The target is a DUF503 domain-containing protein from Acidobacteriota, or possibly one domain of it: MYVGIGILDLHLPWATDLKARRRVVRGLVDRVHARHRISIAETGDPGLPQRAQLGVAVVSGREDEVERMLQAVLDAADDVAEATVLDWSTRILEEEPS

The starting binder is a nanobody: QVQLQESGGGLVQAGGSLRLSCAASGSDFIILNAGWYRQAPGKEREFVATINLGGATGYADSVKGRFTISRDNAKNTVYLQMNSLKPEDTAVYYCAVAVRFLGGPPPPADYWGQGTQVTVSS

In silico complex, binder last:
């Protein structure tokens, strides 16, 4: 089985308070969940309204499916007008039962 | 450093159109995100439109379907096409950009224009 891990780092230049930031982040999470069963949650310090870090995890028996799901997160983030992707760091782990 | 110059404002009758331009100049940089904001007398500045590096756009509800933001990366210029203008659109319009400087590690930096007046008469 394959486990995909991603760390998404976003700049939200127009978020002037934590409420505006939360709206942008929630919109991204909802967009991902509308198409995929992907674990995605805000990680890191929410005290910086113009920055957000999201953690991503996916699992599949197929590596190409993990790759597609990770790519879908990046594609969804690029489609958020209020944000810019600063970094997208991914790793895929293969785990086999003994 | 980045300098912003807005242009294209002026006086127009209700139902008319204007196209605002915001030219960014300075050291080597990339515009990551750009936006337009407006401020009417006695009111707080409000969001109008934004566009990100990938071209995705967002608008305030009050301008959806009437205003279009666009960008020309070769010219480092951001535009706001304003159609079907109403007296309520009267304000000073500000361009804002978030940039990344080439060859530097610092985080993105924000710059604001000085504003251009848009006046819509009835």
């Amino acid at each position: 089985m394959y486990v995909g891990i991603g760390i998404l780092d976003l700049h939200l230049p127009w978020a002037t308070d934590l409420k505006a930031r939360r709206r942008v982040v929630r919109g991204l999470v909802d967009r991902v969940h509308a198409r995929h069963r992907i674990s995605i949650a805000e990680t890191g310090d929410p005290g910086l309204p113009q920055r957000a870090q999201l953690g991503v995890a996916v699992v599949s028996g197929r590596e190409d499916e993990v790759e597609r799901m990770l790519q879908a997160v990046l594609d969804a983030a690029d489609d958020v007008a209020e944000a810019t992707v600063l970094d997208w760091s991914t790793r895929i782990l293969e785990e086999e039962p003994s | 450093q980045v300098q912003l110059q807005e242009s294209g404002g002026g006086l127009v009758q209700a139902g008319g159109s204007l196209r605002l331009s915001c030219a960014a100049s300075g050291s080597d940089f990339i515009i990551l995100n750009a936006g337009w904001y407006r401020q009417a007398p006695g009111k707080e500045r409000e969001f109008v439109a934004t566009i990100n590096l990938g071209g995705a756009t967002g608008y305030a509800d009050s301008v959806k379907g009437r205003f279009t933001i666009s960008r020309d990366n070769a010219k480092n210029t951001v535009y706001l096409q304003m159609n079907s203008l109403k007296p309520e659109d009267t304000a000073v319009y500000y361009c804002a950009v978030a940039v990344r400087f080439l060859g530097g590690p610092p985080p993105p930096a924000d710059y604001w224009g000085q504003g251009t007046q848009v006046t819509v008469s009835s």

The site brings together two parts of the target. One is a loop bearing Pro13 and Trp14, with His11 and Gln50 nearby. The other runs from a helix end at Asp78 and Asp79, through a loop containing Ala81 and Glu82, into a strand carrying Thr84 and Leu86. The nanobody meets this surface with all three CDR loops and its framework residue Tyr37. Its residues are numbered sequentially, not by an antibody scheme.

All structures here are models, and every effect on binding is a prediction drawn from them. Each mutant is made from the working design, the best so far, and is compared with it.

The first mutant has proline in place of Gly35, and its predicted affinity for the target decreases. Gly35, in the binder's CDR1, only grazes the target's Trp14. The mutant cannot be placed reliably on the target, so the reason is uncertain, but proline may distort the backbone or crowd the tryptophan. The starting sequence remains the working design.

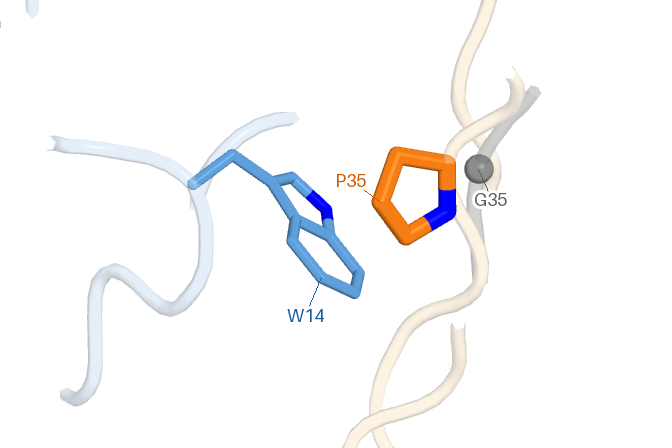
Proline in place of Gly35 near the target's Trp14, with the mutant laid onto the earlier pose; in the close-ups, old side chains are gray, new ones orange and target residues blue. These views use one predicted model apiece and draw its polar contacts as dashes; the description keeps to bonds found in a majority of the models.

Tyrosine in place of Gly58, together with methionine in place of Val97: a far worse binder, by prediction. Gly58 in CDR2 brushes the target's Ala81, and Val97 in CDR3 brushes Trp14. Both edits add bulk, but the model finds no dependable binding pose and neither edit can be singled out. Both are dropped.

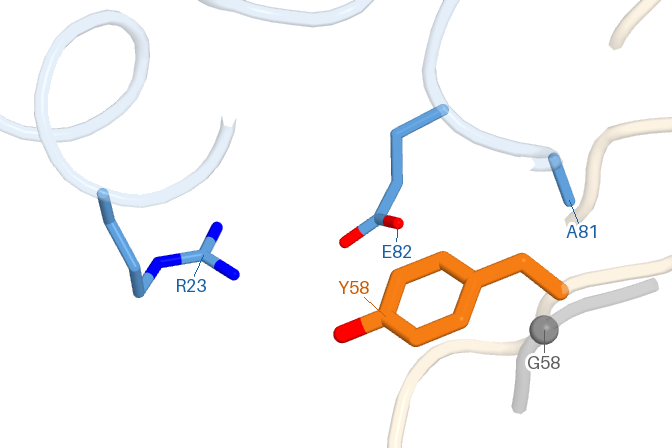
Tyrosine in place of Gly58, with the target's Arg23, Ala81 and Glu82.

If the binder takes on leucine in place of Ala98, its engagement with the target is expected to be severely impaired. This CDR3 alanine rests against the target's Pro13. With leucine the pose becomes uncertain, perhaps because a space that suits a methyl group cannot take a branched side chain. Alanine stays.

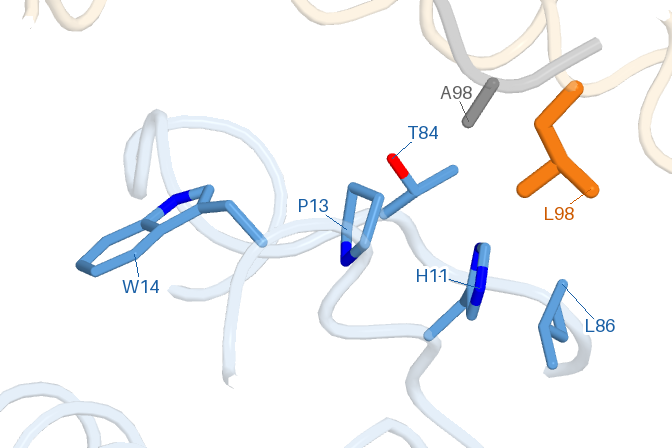
Leucine in place of Ala98, with the target's His11, Pro13, Trp14, Thr84 and Leu86.

With proline in place of Leu32, the binder is predicted to hold the target less firmly. Leu32 in CDR1 packs against the target's Thr84 and hydrogen-bonds to it through its own backbone. Proline restricts the backbone and lacks an amide hydrogen, so it could disturb that arrangement, though the mutant has no trustworthy pose to show it. The edit is discarded.

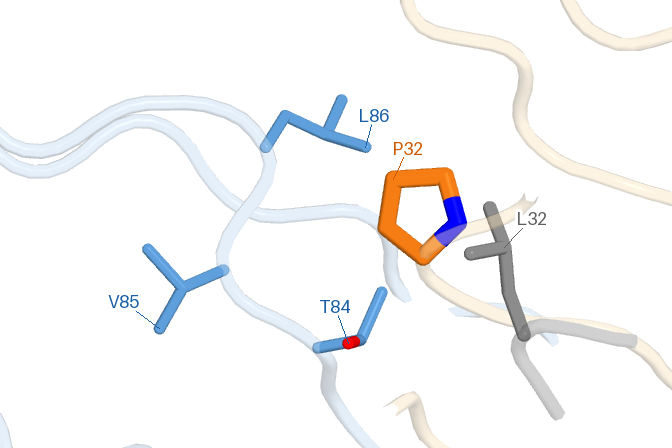
Proline in place of Leu32, beside the target's Thr84, Val85 and Leu86.

Phenylalanine in place of Asn52 should, by the model, make this binder stick much less tightly. Asn52 in CDR2 hydrogen-bonds to the target's backbone at Asp78, Val80 and Ala83, and lies against Ala81. A small amide is well suited to the exposed backbone of a loop, whereas a phenyl ring is larger and cannot make those bonds. That plausibly explains why no convincing pose emerges, and Asn52 is retained.

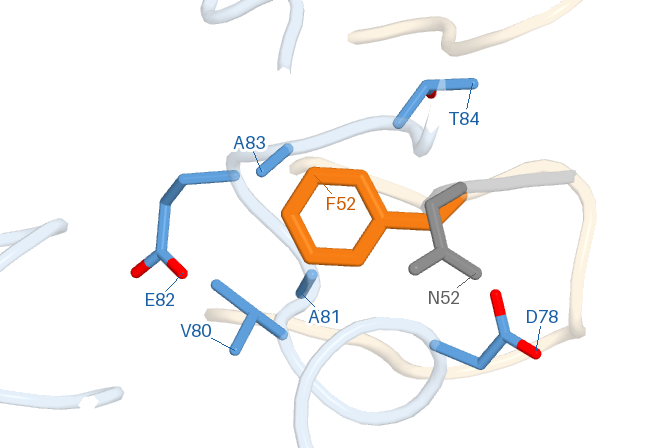
Phenylalanine in place of Asn52, laid onto the earlier pose, with the target's Asp78 and Val80 through Thr84.

The mutant with asparagine in place of Asp110 shows increased predicted affinity. In CDR3, the aspartate hydrogen-bonds to the target's Gln50, while the asparagine bonds to the backbone of Pro13. The side chains are nearly the same size, but the neutral amide can donate a hydrogen bond to a backbone carbonyl, which a carboxylate cannot. That new partnership is a likely source of the gain, and Asn110 enters the working design.

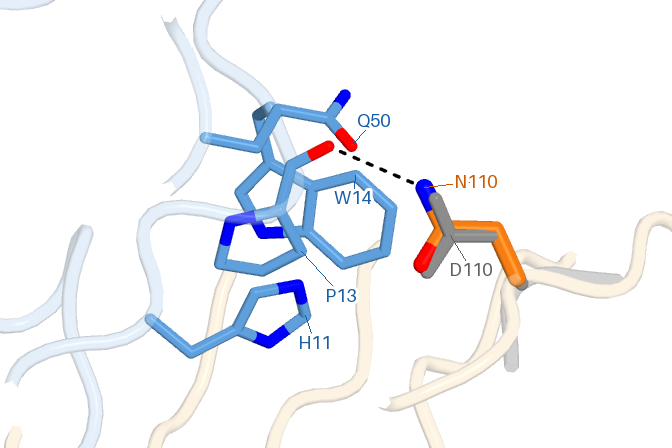
Asparagine in place of Asp110, with the target's His11, Pro13, Trp14 and Gln50.

Isoleucine in place of Thr50: a much weaker binder in the prediction. Thr50 in CDR2 hydrogen-bonds to the target's Trp14 and packs against Ala81. Isoleucine keeps the branched shape but gives up the hydroxyl, and no reliable pose is found. Losing the hydrogen bond may be costly in these surroundings. The working design is unchanged.

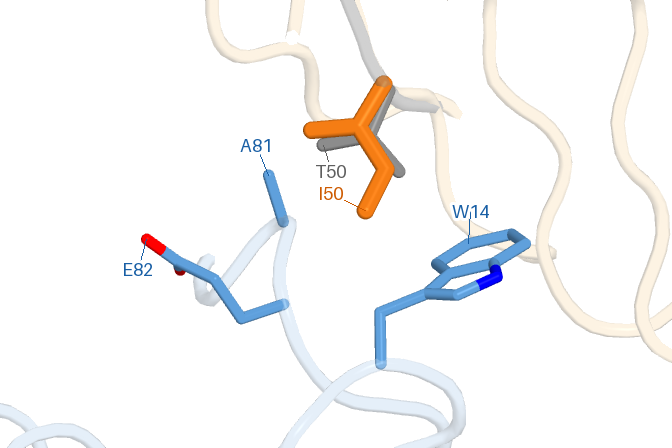
Isoleucine in place of Thr50, with the target's Trp14, Ala81 and Glu82.

Should the binder take on proline in place of Ala56, its modeled engagement falls sharply. Ala56 in CDR2 lies against the target's Asp79 and Ala81. The mutant's position on the target is unresolved, but proline could reshape the loop that also presents Asn52. It is not carried forward.

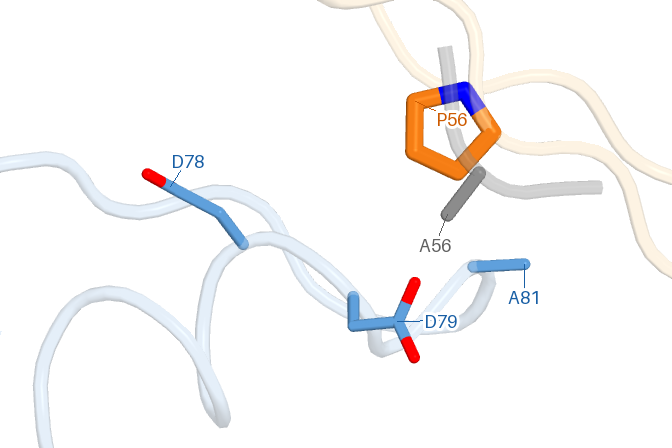
Proline in place of Ala56, with the target's Asp78, Asp79 and Ala81.

With alanine in place of Gly54, the binder is expected to hold the target more firmly. The CDR2 glycine makes no lasting contact, whereas alanine packs against the target's Asp78 at the helix end. Its methyl group seems to fill a small gap and may also steady the loop. Ala54 joins Asn110 in the working design.

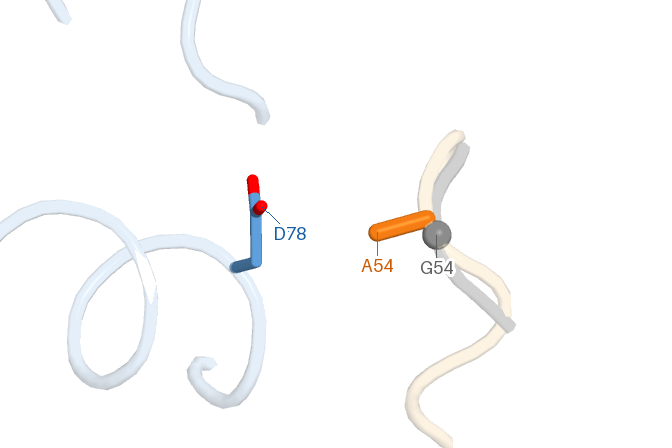
Alanine in place of Gly54, next to the target's Asp78.

Isoleucine in place of Thr50, now in a binder carrying Ala54 and Asn110, is predicted to make it stick far less tightly. This time there is a pose to inspect: isoleucine packs against the target's Trp14 and Ala81, and the threonine's hydrogen bond to Trp14 is gone. With the present neighbors, the packing apparently fails to make up for that loss. The edit is set aside.

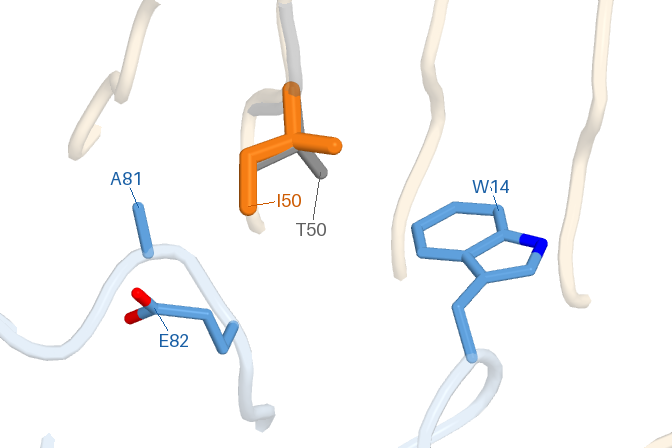
Isoleucine in place of Thr50, shown with Trp14, Ala81 and Glu82 of the target.

The next mutant has alanine in place of Asn33 and methionine in place of Gly58, and its predicted affinity is roughly maintained. In the working design, Asn33 of CDR1 packs against the target's Pro13 and Trp14 and hydrogen-bonds to Thr84 and the backbone of Ala81. Alanine loses those bonds and makes only glancing contact. Meanwhile Met58 reaches the target's Glu82, and the binder's Arg100 gains a hydrogen bond to the backbone of Leu86. Gains may be offsetting losses, or Asn33 may contribute less than its contacts suggest. Neither edit is adopted here.

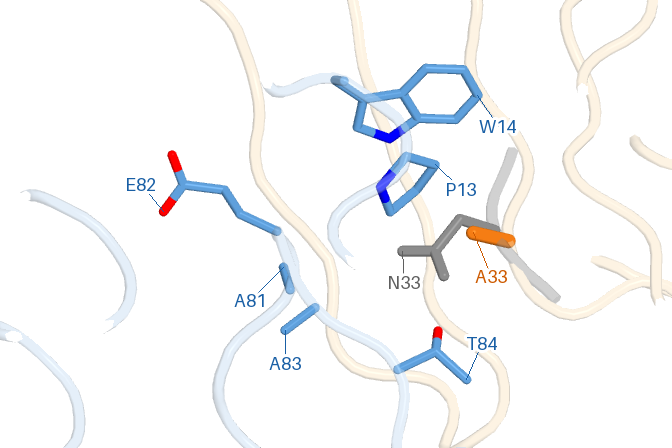
Alanine in place of Asn33, with the target's Pro13, Trp14 and Ala81 through Thr84.

Methionine in place of Leu32, plus phenylalanine in place of Ile51: a poorer binder, as computed. Met32 keeps the backbone bond and packing at the target's Thr84, and Phe51 in CDR2 only skims Ala81, as isoleucine does. Elsewhere, the binder's Asn33 loses its bond to the Ala81 backbone. This suggests a small rearrangement, which cannot be assigned to either edit. Both are left behind.

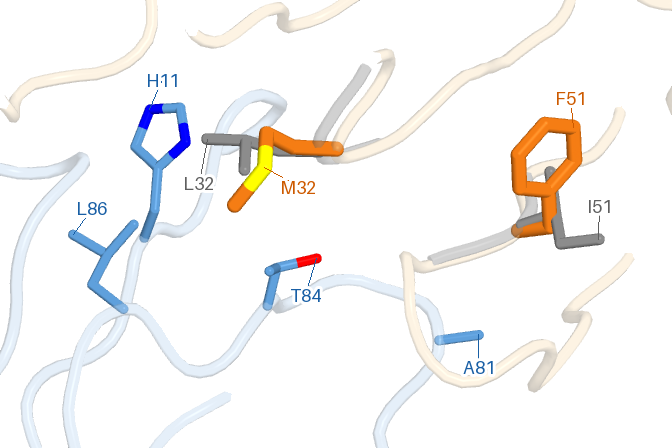
Methionine in place of Leu32 and phenylalanine in place of Ile51, with the target's His11, Ala81, Thr84 and Leu86.

If the binder takes on glutamate in place of Asn110, its engagement will likely be impaired. Glutamate packs against the target's Pro13 and hydrogen-bonds to Gln50, but gives up the bond to the Pro13 backbone. Both acidic residues tried here pair with Gln50 and both fare worse than asparagine, which supports a preference for a neutral hydrogen-bond donor. Asn110 stays.

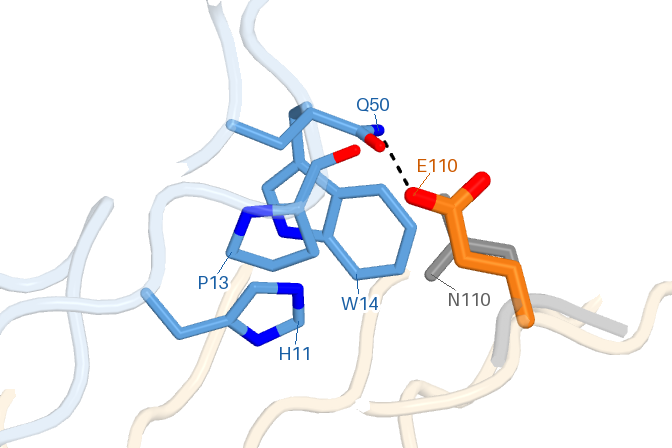
Glutamate in place of Asn110, with the target's His11, Pro13, Trp14 and Gln50.

With tyrosine in place of Leu32, the modeled binder holds the target less firmly. Tyrosine preserves the backbone bond and packing at the target's Thr84 and also reaches Leu86. The contacts do not explain the decline, a reminder that touching more of the target need not mean a better fit. Leucine is kept.

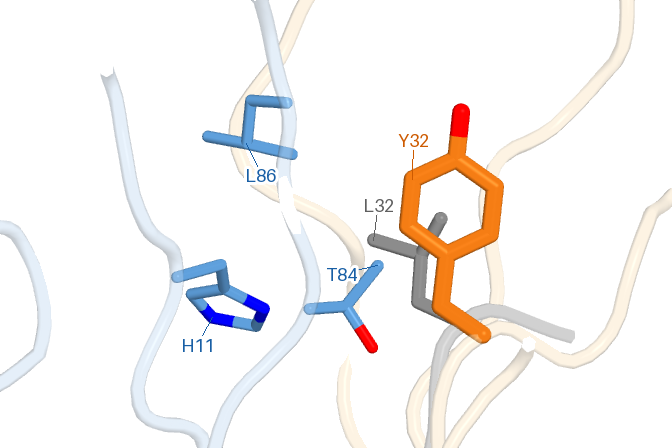
Tyrosine in place of Leu32, with the target's His11, Thr84 and Leu86.

Alanine in place of Asn33, combined with isoleucine in place of Thr50, is predicted to make this binder stick more tightly. The side-chain hydrogen bonds of both old residues disappear. Ala33 packs against the target's Trp14, and Ile50 against Trp14, Ala81 and Glu82. The binder's Leu32 also gains contact with Leu86, and Tyr37 regains its packing on Trp14.

Isoleucine alone does much worse than threonine, and Ala33 paired with Met58 brings no gain, so the benefit appears to belong to the combination. Shrinking residue 33 may make room for isoleucine, or remove a polar group that would otherwise sit beside it, allowing a nonpolar patch to form around Trp14. Both edits enter the working design.

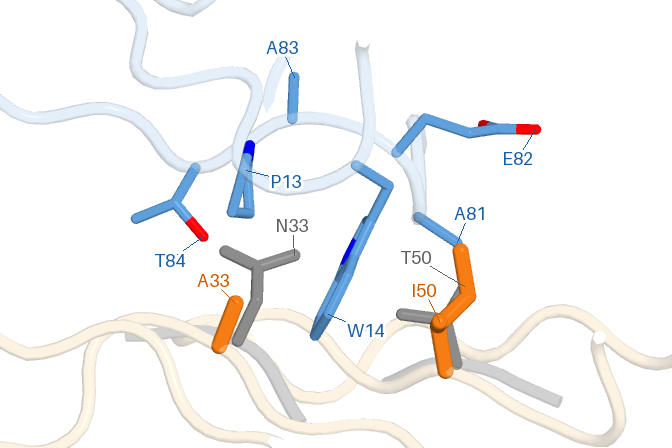
Alanine in place of Asn33 and isoleucine in place of Thr50, with the target's Pro13, Trp14 and Ala81 through Thr84.

For the mutant with glycine in place of Leu32 and phenylalanine in place of Gly58, predicted affinity decreases. Gly32 retains the backbone bond to the target's Thr84 but loses the packing against Thr84 and Leu86. Phe58 merely brushes Ala81 and Glu82, and the binder's Leu53 loses a backbone bond to Thr84. A weaker grip on the strand is a reasonable explanation, though the two edits are not separated. Neither is kept.

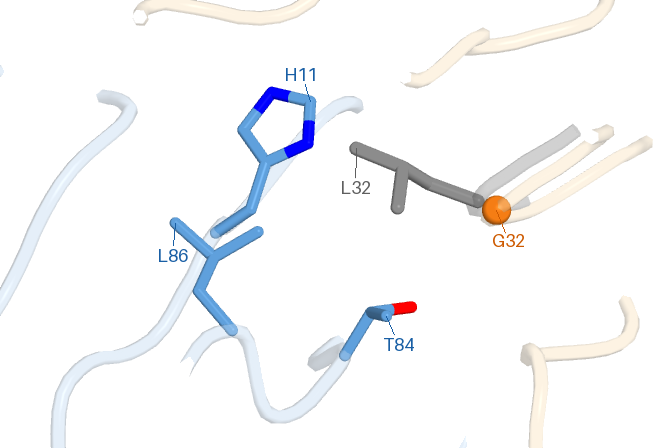
Glycine in place of Leu32, with the target's His11, Thr84 and Leu86.

The best design overall therefore has alanine in place of Asn33, isoleucine in place of Thr50, alanine in place of Gly54 and asparagine in place of Asp110. Its interface is modeled with confidence, and it is predicted to bind far better than the starting nanobody.

Its sequence is: QVQLQESGGGLVQAGGSLRLSCAASGSDFIILAAGWYRQAPGKEREFVAIINLAGATGYADSVKGRFTISRDNAKNTVYLQMNSLKPEDTAVYYCAVAVRFLGGPPPPANYWGQGTQVTVSS

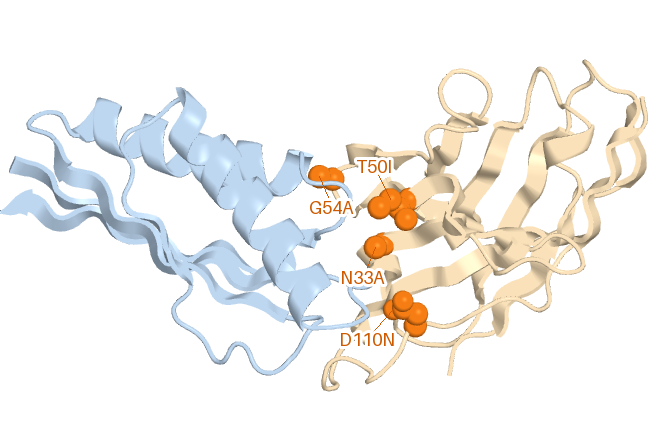
The final complex, with the target pale blue, the binder pale orange and the side chains that differ from the start as orange spheres.

The predictions favor a binder that surrounds the target's Trp14 with closely fitted, largely nonpolar side chains: Ala33, Tyr37, Ile50 and Ala96. Isoleucine at 50 is favored only alongside alanine at 33. Exposed target backbone is best met by small neutral amides, with Asn52 at Asp78, Val80 and Ala83, and Asn110 at Pro13. Alanine suits the close approaches, at binder positions 54 and 56 against the Asp78 to Ala81 stretch and at 98 against Pro13. Along the target's strand, Leu32 and Leu53 supply packing and backbone bonds to Thr84, with Leu32 extending to Leu86.

The models argue against proline at binder positions 32, 35 and 56, bulky replacements at 52 and 98, and an acidic residue at 110. No mutant that replaces Leu32 improves on the working design, nor does any that enlarges Gly58, although the latter always come with a second edit. Overall, they favor modest changes in size and polarity, judged together with their neighbors.